Our target is a MoaD-related C-terminal domain-containing protein, annotated under molybdopterin cofactor biosynthesis, from an unclassified Chloroflexota bacterium; the sequence may be just one domain of it. The site spans several strands, their adjoining loops and part of a helix.

Here is the target: MFQHIYELRSMPLWLLQIYLEEVNGILQENGWYIGPGWRAKIEKMNDFHIGSLSVGQVRLEWWGDEVANKEILPKLEQKMIRAGG

And here is the starting binder, an antibody Fv: VH: QVQLVQSGGEVKKPGASVKVSCKASGYTFTKYGISWVRQAPGQGLEWMGWIDAKGEFKKYAQKVQGRVSMTIDTHTSTANMELRSLRSDDTAVYYCAKDADEFSFFGSGNGMAVWGQGTTVTVSS VL: DVVMTQSPLSLPVTLGQPASISCRSSQSLSLSKSNTYLSWFQQRPGQSPRRLIYKVSNRASGVPDRFSGSGSGTDFTLKISRVEAEDVGVYYCMQSLHNPLTFGGGTKVEIK

Backbone model:
């Protein structure tokens, strides 16, 4: 499977940008990041609501070849897990 | 049979533009990216840029950034490269070359597997 | 830009004898232990380039087994085990990990 979608609560968009750059992503004019064998798009989503509380939410859309999904994506996932939890 | 057939040679004056086309056949065109490479007379190979199979993602060599445009026409299975504001040192043979891996990703390590025949562009006053 | 340095620039060879071409990069070409982004191309006189080797040691389809690639990190070698007349031409290494993609300056192989 080439595509992986993440919806991340309590993560600012700027932090996800840093994580993509840490895995050698370069921002394109069309708003996507590209790296060796992969591309990804990040976007701010509508806030998630629990009663009167609002929590920021961001979406990551990842596309990678077999090598990138095996060798790069897990590193990115670990960064996202530590930040969220 | 996988083929990349390029447009014919051109003679241009400095300051003009040139458009080189690269027509693909023998494979699913929308699955593989295209690189453009040029070779000045008696010189080595110089990478100019890469475009994904649908024209959504592009990367240009810094030396030609601002003067080059790469596009994809999926209806005619044709990749195009336009170079503007030509100089005499743009005289070269221009090649297109197809990636081997599906899902047109930049930097996949399996690029430039099949090459076109080349298009000679001569820039002289 | 990553500089790709080839040696020798000119390589006169005897038919039937081995030949070896060196390529050195100014930066590591390894994404991982098993993924190193170095390719070799052959350009016969008057022809388009032809890919011989990708990812250091994988022969492209239709390339004879007398061609082999090796190396790691920043140092790479293309070998021809028994040079044939059709092997005359210019050989280029290329890195594809770093932007922009860069080629070596070429090694001209000719029969002496």
């Amino acid at each position: 499977m080439f595509q992986h979608i993440y919806e991340l609560r309590s993560m600012p968009l700027w932090l996800l940008q840093i994580y993509l750059e840490e895995v050698n992503g370069i921002l394109q004019e069309n708003g996507w990041y590209i790296g060796p064998g992969w591309r990804a798009k990040i976007e701010k989503m509508n806030d998630f609501h629990i009663g009167s509380l609002s929590v920021g939410q961001v979406r990551l859309e990842w596309w990678g070849d077999e090598v990138a999904n095996k060798e790069i994506l897990p590193k990115l996932e670990q960064k996202m897990i530590r930040a969220g939890g | 049979q996988v083929q990349l057939v390029q447009s014919g040679g051109e003679v241009k004056k400095p300051g003009a533009s040139v458009k080189v086309s690269c027509k693909a056949s023998g494979y699913t065109f929308t699955k593989y990216g295209i690189s453009w490479v040029r070779q000045a007379p008696g010189q080595g190979l110089e990478w100019m840029g890469w475009i994904d199979a649908k024209g959504e993602f592009k990367k240009y060599a810094q030396k030609v950034q601002g003067r080059v445009s790469m596009t994809i026409d999926t209806h005619t299975s044709t990749a195009n490269m336009e170079l503007r504001s030509l100089r005499s040192d743009d005289t070269a043979v221009y090649y297109c070359a197809k990636d081997a891996d599906e899902f047109s990703f930049f930097g996949s390590g399996n690029g430039m597997a099949v090459w076109g025949q080349g298009t000679t562009v001569t820039v002289s006053s | 830009d990553v500089v790709m340095t080839q040696s020798p620039l000119s390589l006169p060879v005897t038919l039937g004898q081995p030949a070896s071409i060196s390529c050195r990069s100014s930066q590591s070409l390894s994404l991982s232990k098993s993924n190193t982004y170095l390719s070799w191309f052959q350009q016969r006189p008057g022809q388009s380039p032809r890919r011989l080797i990708y990812k250091v040691s994988n022969r492209a389809s239709g390339v004879p087994d007398r061609f082999s690639g090796s190396g790691s990190g920043t140092d790479f070698t293309l070998k021809i085990s028994r040079v044939e007349a059709e092997d005359v031409g210019v050989y280029y290494c290329m890195q594809s990990l770093h932007n922009p993609l860069t080629f070596g300056g070429g090694t001209k192989v000719e029969i002496k």

Binder residues carry HC or LC for the heavy or light chain, numbered sequentially along each; residues without a prefix are the target's. Every structure and every effect on binding comes from a computer model, and none is measured.

At the outset, HC Phe57 in CDR-H2 rests on the strand residues Trp32, Ile34 and Arg39. CDR-H3 lays HC Phe105 across Gly37 to Arg39 and Trp63 to Asp65, while CDR-L1 meets the helix around Glu71. Each design is compared with the parent, the best sequence so far.

We begin in CDR-H3 with HC S104A, which is predicted to weaken binding. The serine has a backbone hydrogen bond with Arg39, whereas the alanine makes no lasting contact. HC Phe103 also leaves Phe2, and LC Ser32 loses its hydrogen bond to Glu71. Perhaps the hydroxyl helps hold the loop in shape.

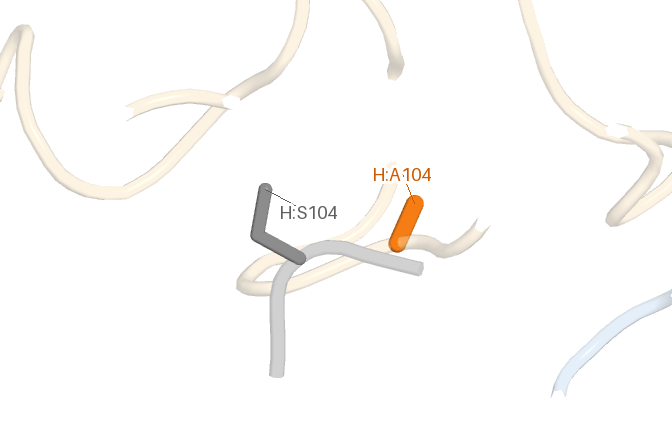
HC S104A, with no target residue near enough to draw; close-ups show old side chains in gray, new ones in orange and target residues in blue. In every panel, a dashed line is a polar contact in that particular model; the discussion ignores those that don't recur across predictions.

Combining HC E56S, K58T and S108T makes predicted affinity fall sharply. In the parent, HC Glu56 has a backbone hydrogen bond with Asn30, HC Lys58 grazes Gln28, and HC Ser108 skims Gly37 and Asp65. The variant cannot be placed reliably, and we cannot single out a culprit.

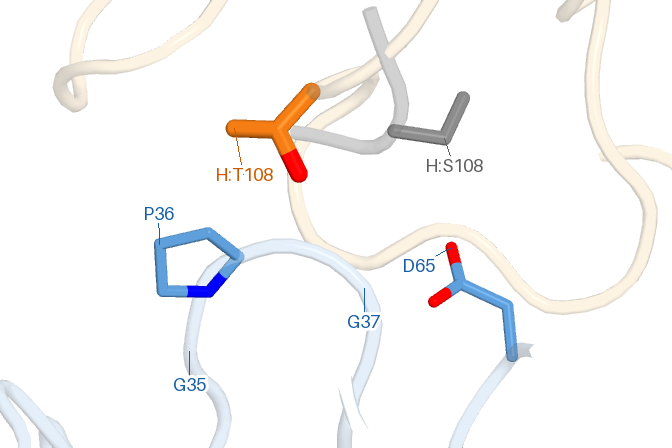
HC S108T, overlaid on the parent's pose, with Gly35, Pro36, Gly37 and Asp65.

HC S108R, on its own, is predicted to destabilize the complex severely. Arginine might seem a natural partner for Asp65, yet no dependable binding mode emerges. The small serine may occupy a space too tight for anything larger.

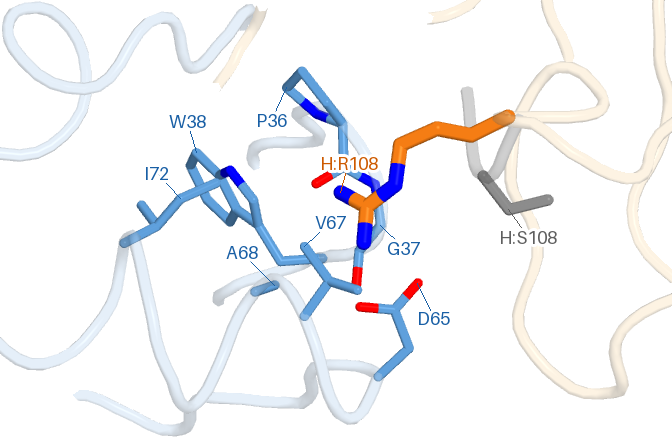
HC S108R, overlaid on the parent's pose, near Pro36 to Trp38, Asp65 and Val67.

Next come HC F105Y, HC F106Y and LC L31R, together far inferior by the score. In the parent, HC Phe105 covers its broad patch, HC Phe106 leans on Ile34 and bonds backbone to backbone with Gly37, and LC Leu31 touches Ile72. The new pose is uncertain. Each replacement makes a hydrophobic contact residue more polar, a plausible cost that we cannot apportion.

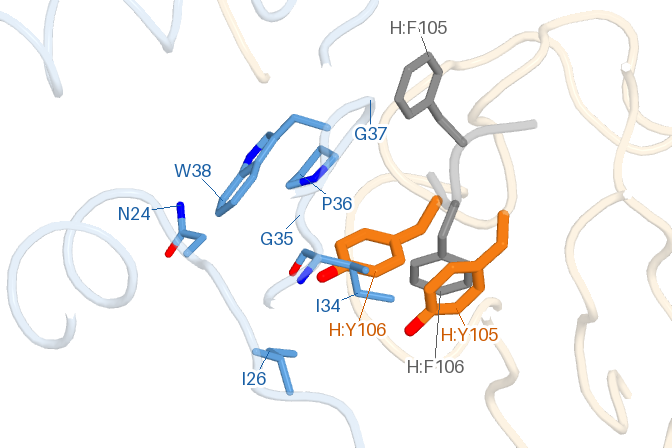
HC F105Y and F106Y, overlaid on the parent's pose, beside Ile26 and Ile34 to Trp38.

HC F103L is predicted to be harmless, though no help. Leucine sits against Phe2 as phenylalanine does, so this contact apparently needs no aromatic ring.

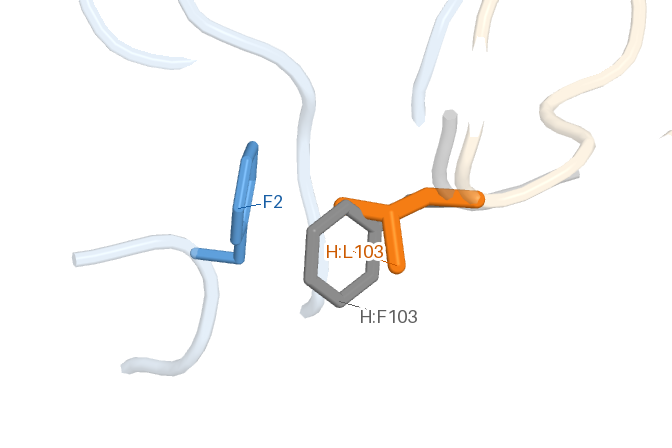
HC F103L beside Phe2.

In CDR-H2, HC K59M is predicted to strengthen binding. Lysine only brushes Ile26, Gln28 and Ile34; methionine settles against both isoleucines. An uncharged, flexible chain probably suits this greasy strand surface better. Although LC Ser32 loses its hydrogen bond to Glu71, this design becomes the parent.

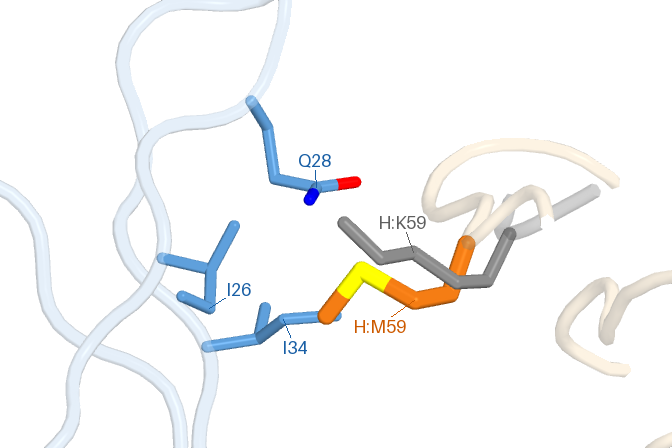
HC K59M with Ile26, Gln28 and Ile34.

With HC F57D, predicted affinity falls steeply. The ring that lies on Trp32, Ile34 and Arg39 is gone, and the model finds no convincing arrangement. A possible charge pairing with Arg39 seems a poor exchange for nonpolar surface.

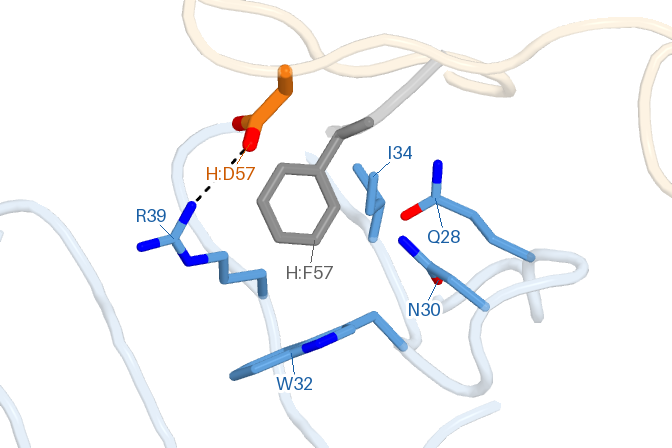
HC F57D among Gln28, Asn30, Trp32, Ile34 and Arg39.

HC F105D is predicted to be harmful. Where phenylalanine spreads over Gly37 to Arg39 and Trp63 to Asp65, aspartate only skims Met1 and Gly37 to Arg39. The neighboring HC Phe106 loses its backbone bond to Gly37, and HC Phe103 shifts from Phe2 to Met1. I infer that the ring both covers this patch and steadies the loop.

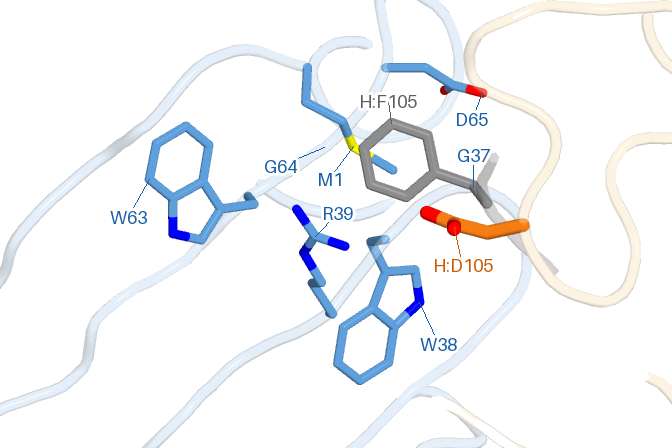
HC F105D with Met1, Gly37 to Arg39 and Trp63 to Asp65.

Back in CDR-H2, HC W50V is predicted to destabilize the complex. Tryptophan has only a glancing contact with Ile34, and valine has nothing steady. But HC Phe105 also lets go of Gly37 and Trp38, and HC Phe103 of Phe2, suggesting that the tryptophan props up CDR-H3.

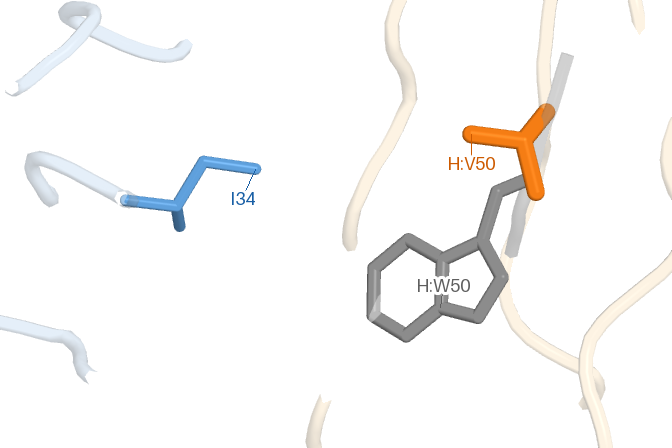
HC W50V near Ile34.

HC F103W leaves predicted affinity about level. The larger ring rests on Met1 instead of Phe2, while HC Phe106 slips off Ile34. This position seems accommodating, but the parent stays as it is.

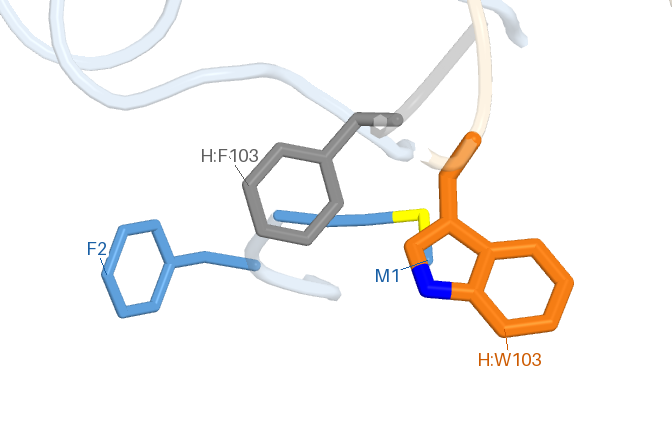
HC F103W beside Met1 and Phe2.

Elsewhere in CDR-H3, HC G111F is inferior by the score. Neither residue keeps any contact with the target, yet HC Phe106 leaves Ile34 and HC Phe103 moves from Phe2 to Met1. Similar shifts cost nothing in the previous design, so they hardly explain the result; the loop may need glycine's flexibility or small size.

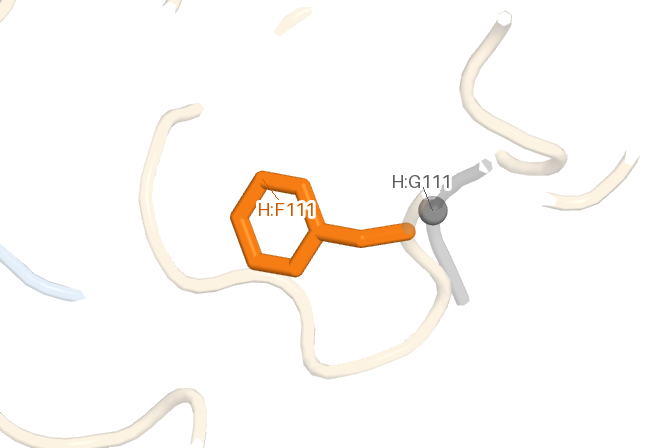
HC G111F, with no target residue near enough to draw.

Now HC F103W returns alongside LC S32E and L97T, and predicted affinity rises. HC Trp103 trades the Phe2 contact for a light touch on Met1 and Arg39, and LC Thr97 meets Pro36 more loosely than leucine does. LC Glu32 turns a faint contact with Glu71 into a backbone hydrogen bond, despite bringing like charges together. HC Phe106 moves from Ile34 to Pro36, and LC Tyr37 gains contact with Val67. Since HC F103W alone is neutral, the light chain changes probably matter, separately or in combination. All three pass into the new parent.

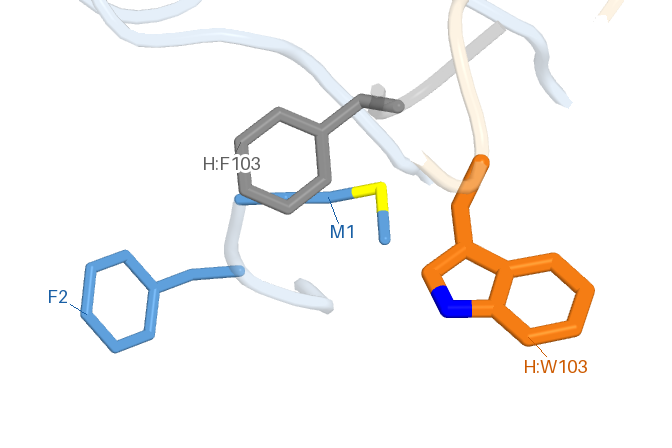
HC F103W, one of this design's replacements, with Met1 and Phe2.

HC F57Y is predicted to weaken binding greatly. Tyrosine keeps the contacts with Trp32, Ile34 and Arg39, and the only loss is between HC Phe105 and Asp65. That does little to explain so large a drop, though together with the aspartate result it suggests that polar groups are unwelcome here.

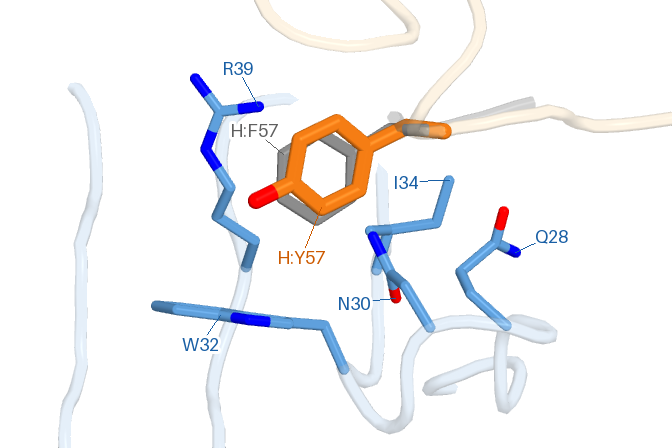
HC F57Y among Gln28, Asn30, Trp32, Ile34 and Arg39.

Taken together, HC F105Y, HC G107D and LC N99R are predicted to be very harmful. In the parent, HC Phe105 covers its patch, now including Met1, while HC Gly107 brushes Pro36 and LC Asn99 rests on it. The variant has no trustworthy pose. Both designs containing HC Tyr105 fare badly, but neither tests it alone.

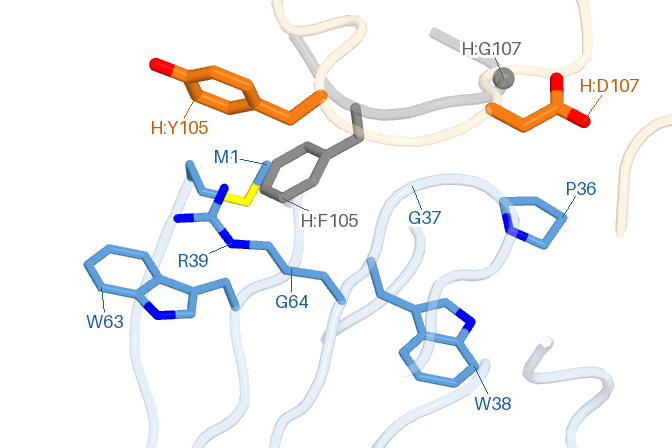
HC F105Y and G107D with Met1, Pro36 to Arg39, Trp63 and Gly64.

For HC K58L, predicted affinity falls. The parent's lysine has a backbone hydrogen bond with Gln28, and leucine retains it, so the contacts offer no explanation. The position may simply prefer a polar side chain.

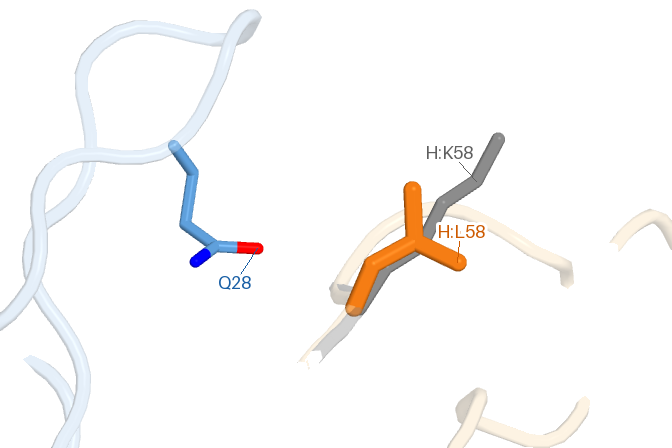
HC K58L beside Gln28.

The combination of HC G107E, LC E32K and LC Y37L is far inferior by the score. HC Glu107 presses more closely on Pro36 than glycine does, and HC Trp103 settles on Met1. LC Lys32 removes the like-charge pairing and touches Glu71, but lacks the backbone bond. LC Leu37 gives up the tyrosine's hydrogen bond to Asp65 and its contact with Val67. Those losses could outweigh the better charge match, though the effects cannot be separated.

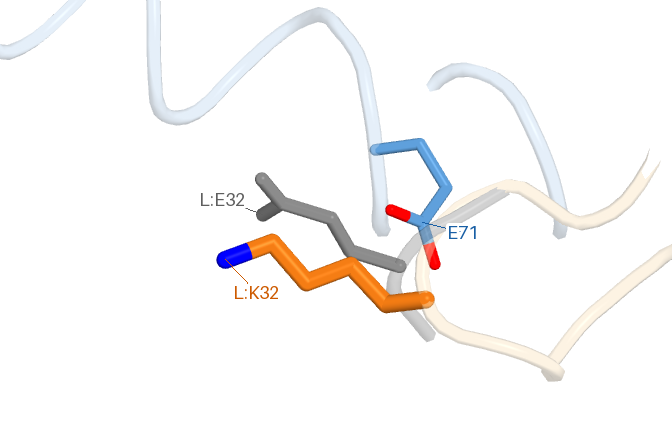
LC E32K beside Glu71.

In CDR-L1, LC K33Y is predicted to destabilize the complex substantially. Tyrosine preserves the lysine's backbone bond and side-chain contact with Glu71, and even reaches Lys70. Added contact is therefore no guarantee; perhaps what matters is the positive charge near Glu71 and LC Glu32.

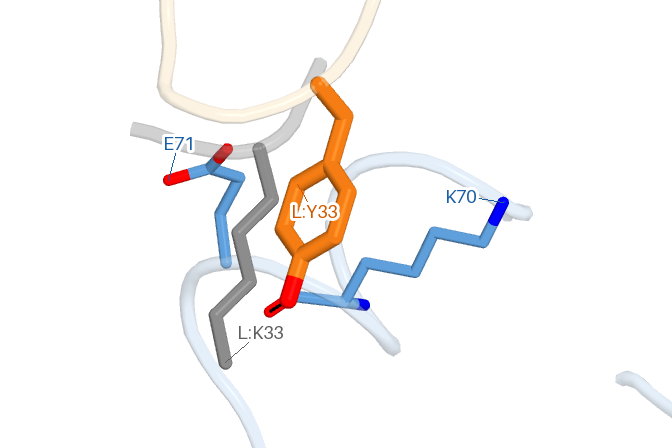
LC K33Y with Lys70 and Glu71.

With HC M59K, LC L31G and LC H98Q, predicted affinity falls a long way. The parent has HC Met59 on Ile26 and Ile34, LC Leu31 against Glu71, and LC His98 just reaching Pro36; the variant cannot be positioned with confidence. Undoing the helpful methionine probably contributes, but the other replacements may too.

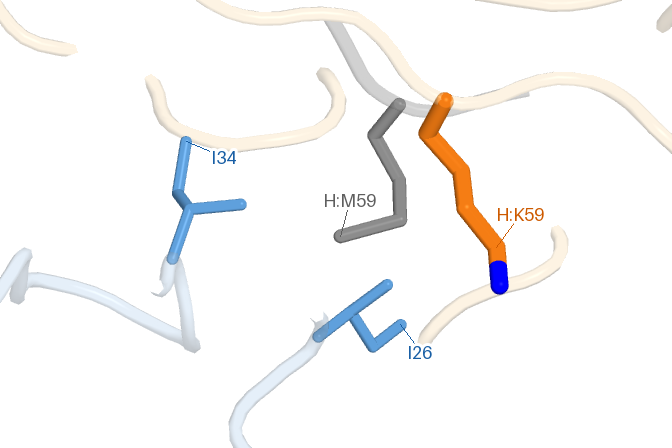
HC M59K with Ile26 and Ile34.

The best design overall thus carries HC K59M and F103W with LC S32E and L97T. It is far superior to the start by the score, and its predicted interface is moderately confident.

Its sequence is: VH: QVQLVQSGGEVKKPGASVKVSCKASGYTFTKYGISWVRQAPGQGLEWMGWIDAKGEFKMYAQKVQGRVSMTIDTHTSTANMELRSLRSDDTAVYYCAKDADEWSFFGSGNGMAVWGQGTTVTVSS VL: DVVMTQSPLSLPVTLGQPASISCRSSQSLSLEKSNTYLSWFQQRPGQSPRRLIYKVSNRASGVPDRFSGSGSGTDFTLKISRVEAEDVGVYYCMQSTHNPLTFGGGTKVEIK

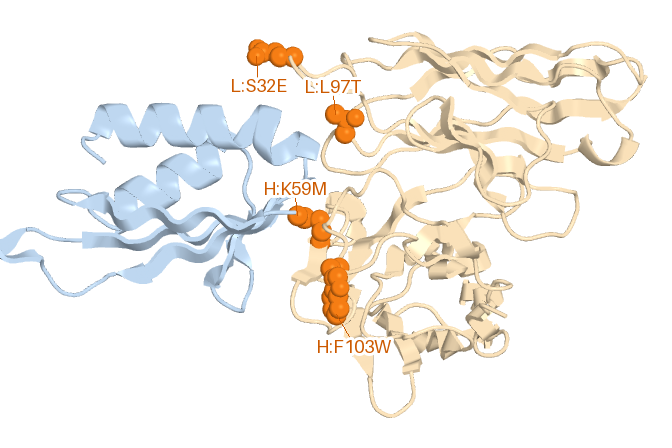
The final complex, with the target in pale blue, the binder in pale orange and side chains that differ from the start as orange spheres.

So what does this target want? The predictions favor nonpolar side chains on its strands: phenylalanine at HC 57 against Trp32, Ile34 and Arg39, methionine at HC 59 against Ile26 and Ile34, and phenylalanine at HC 105 across the Trp38 and Trp63 patch. Beside them, HC Phe106 bonds to the Gly37 backbone. The helix side is more polar in the model, with LC Glu32, Lys33 and Ser34 hydrogen bonding to Glu71, and LC Tyr37 reaching Asp65 and Val67.

The predictions also favor keeping HC Trp50, Lys58, Ser104, Ser108 and Gly111, even though their side chains do little directly at the interface, while HC 103 accepts several hydrophobic residues. They argue against aspartate at HC 57 or 105, even a hydroxyl on the ring at HC 57, bulk at HC 108 or 111, and exchanging LC Lys33 for tyrosine.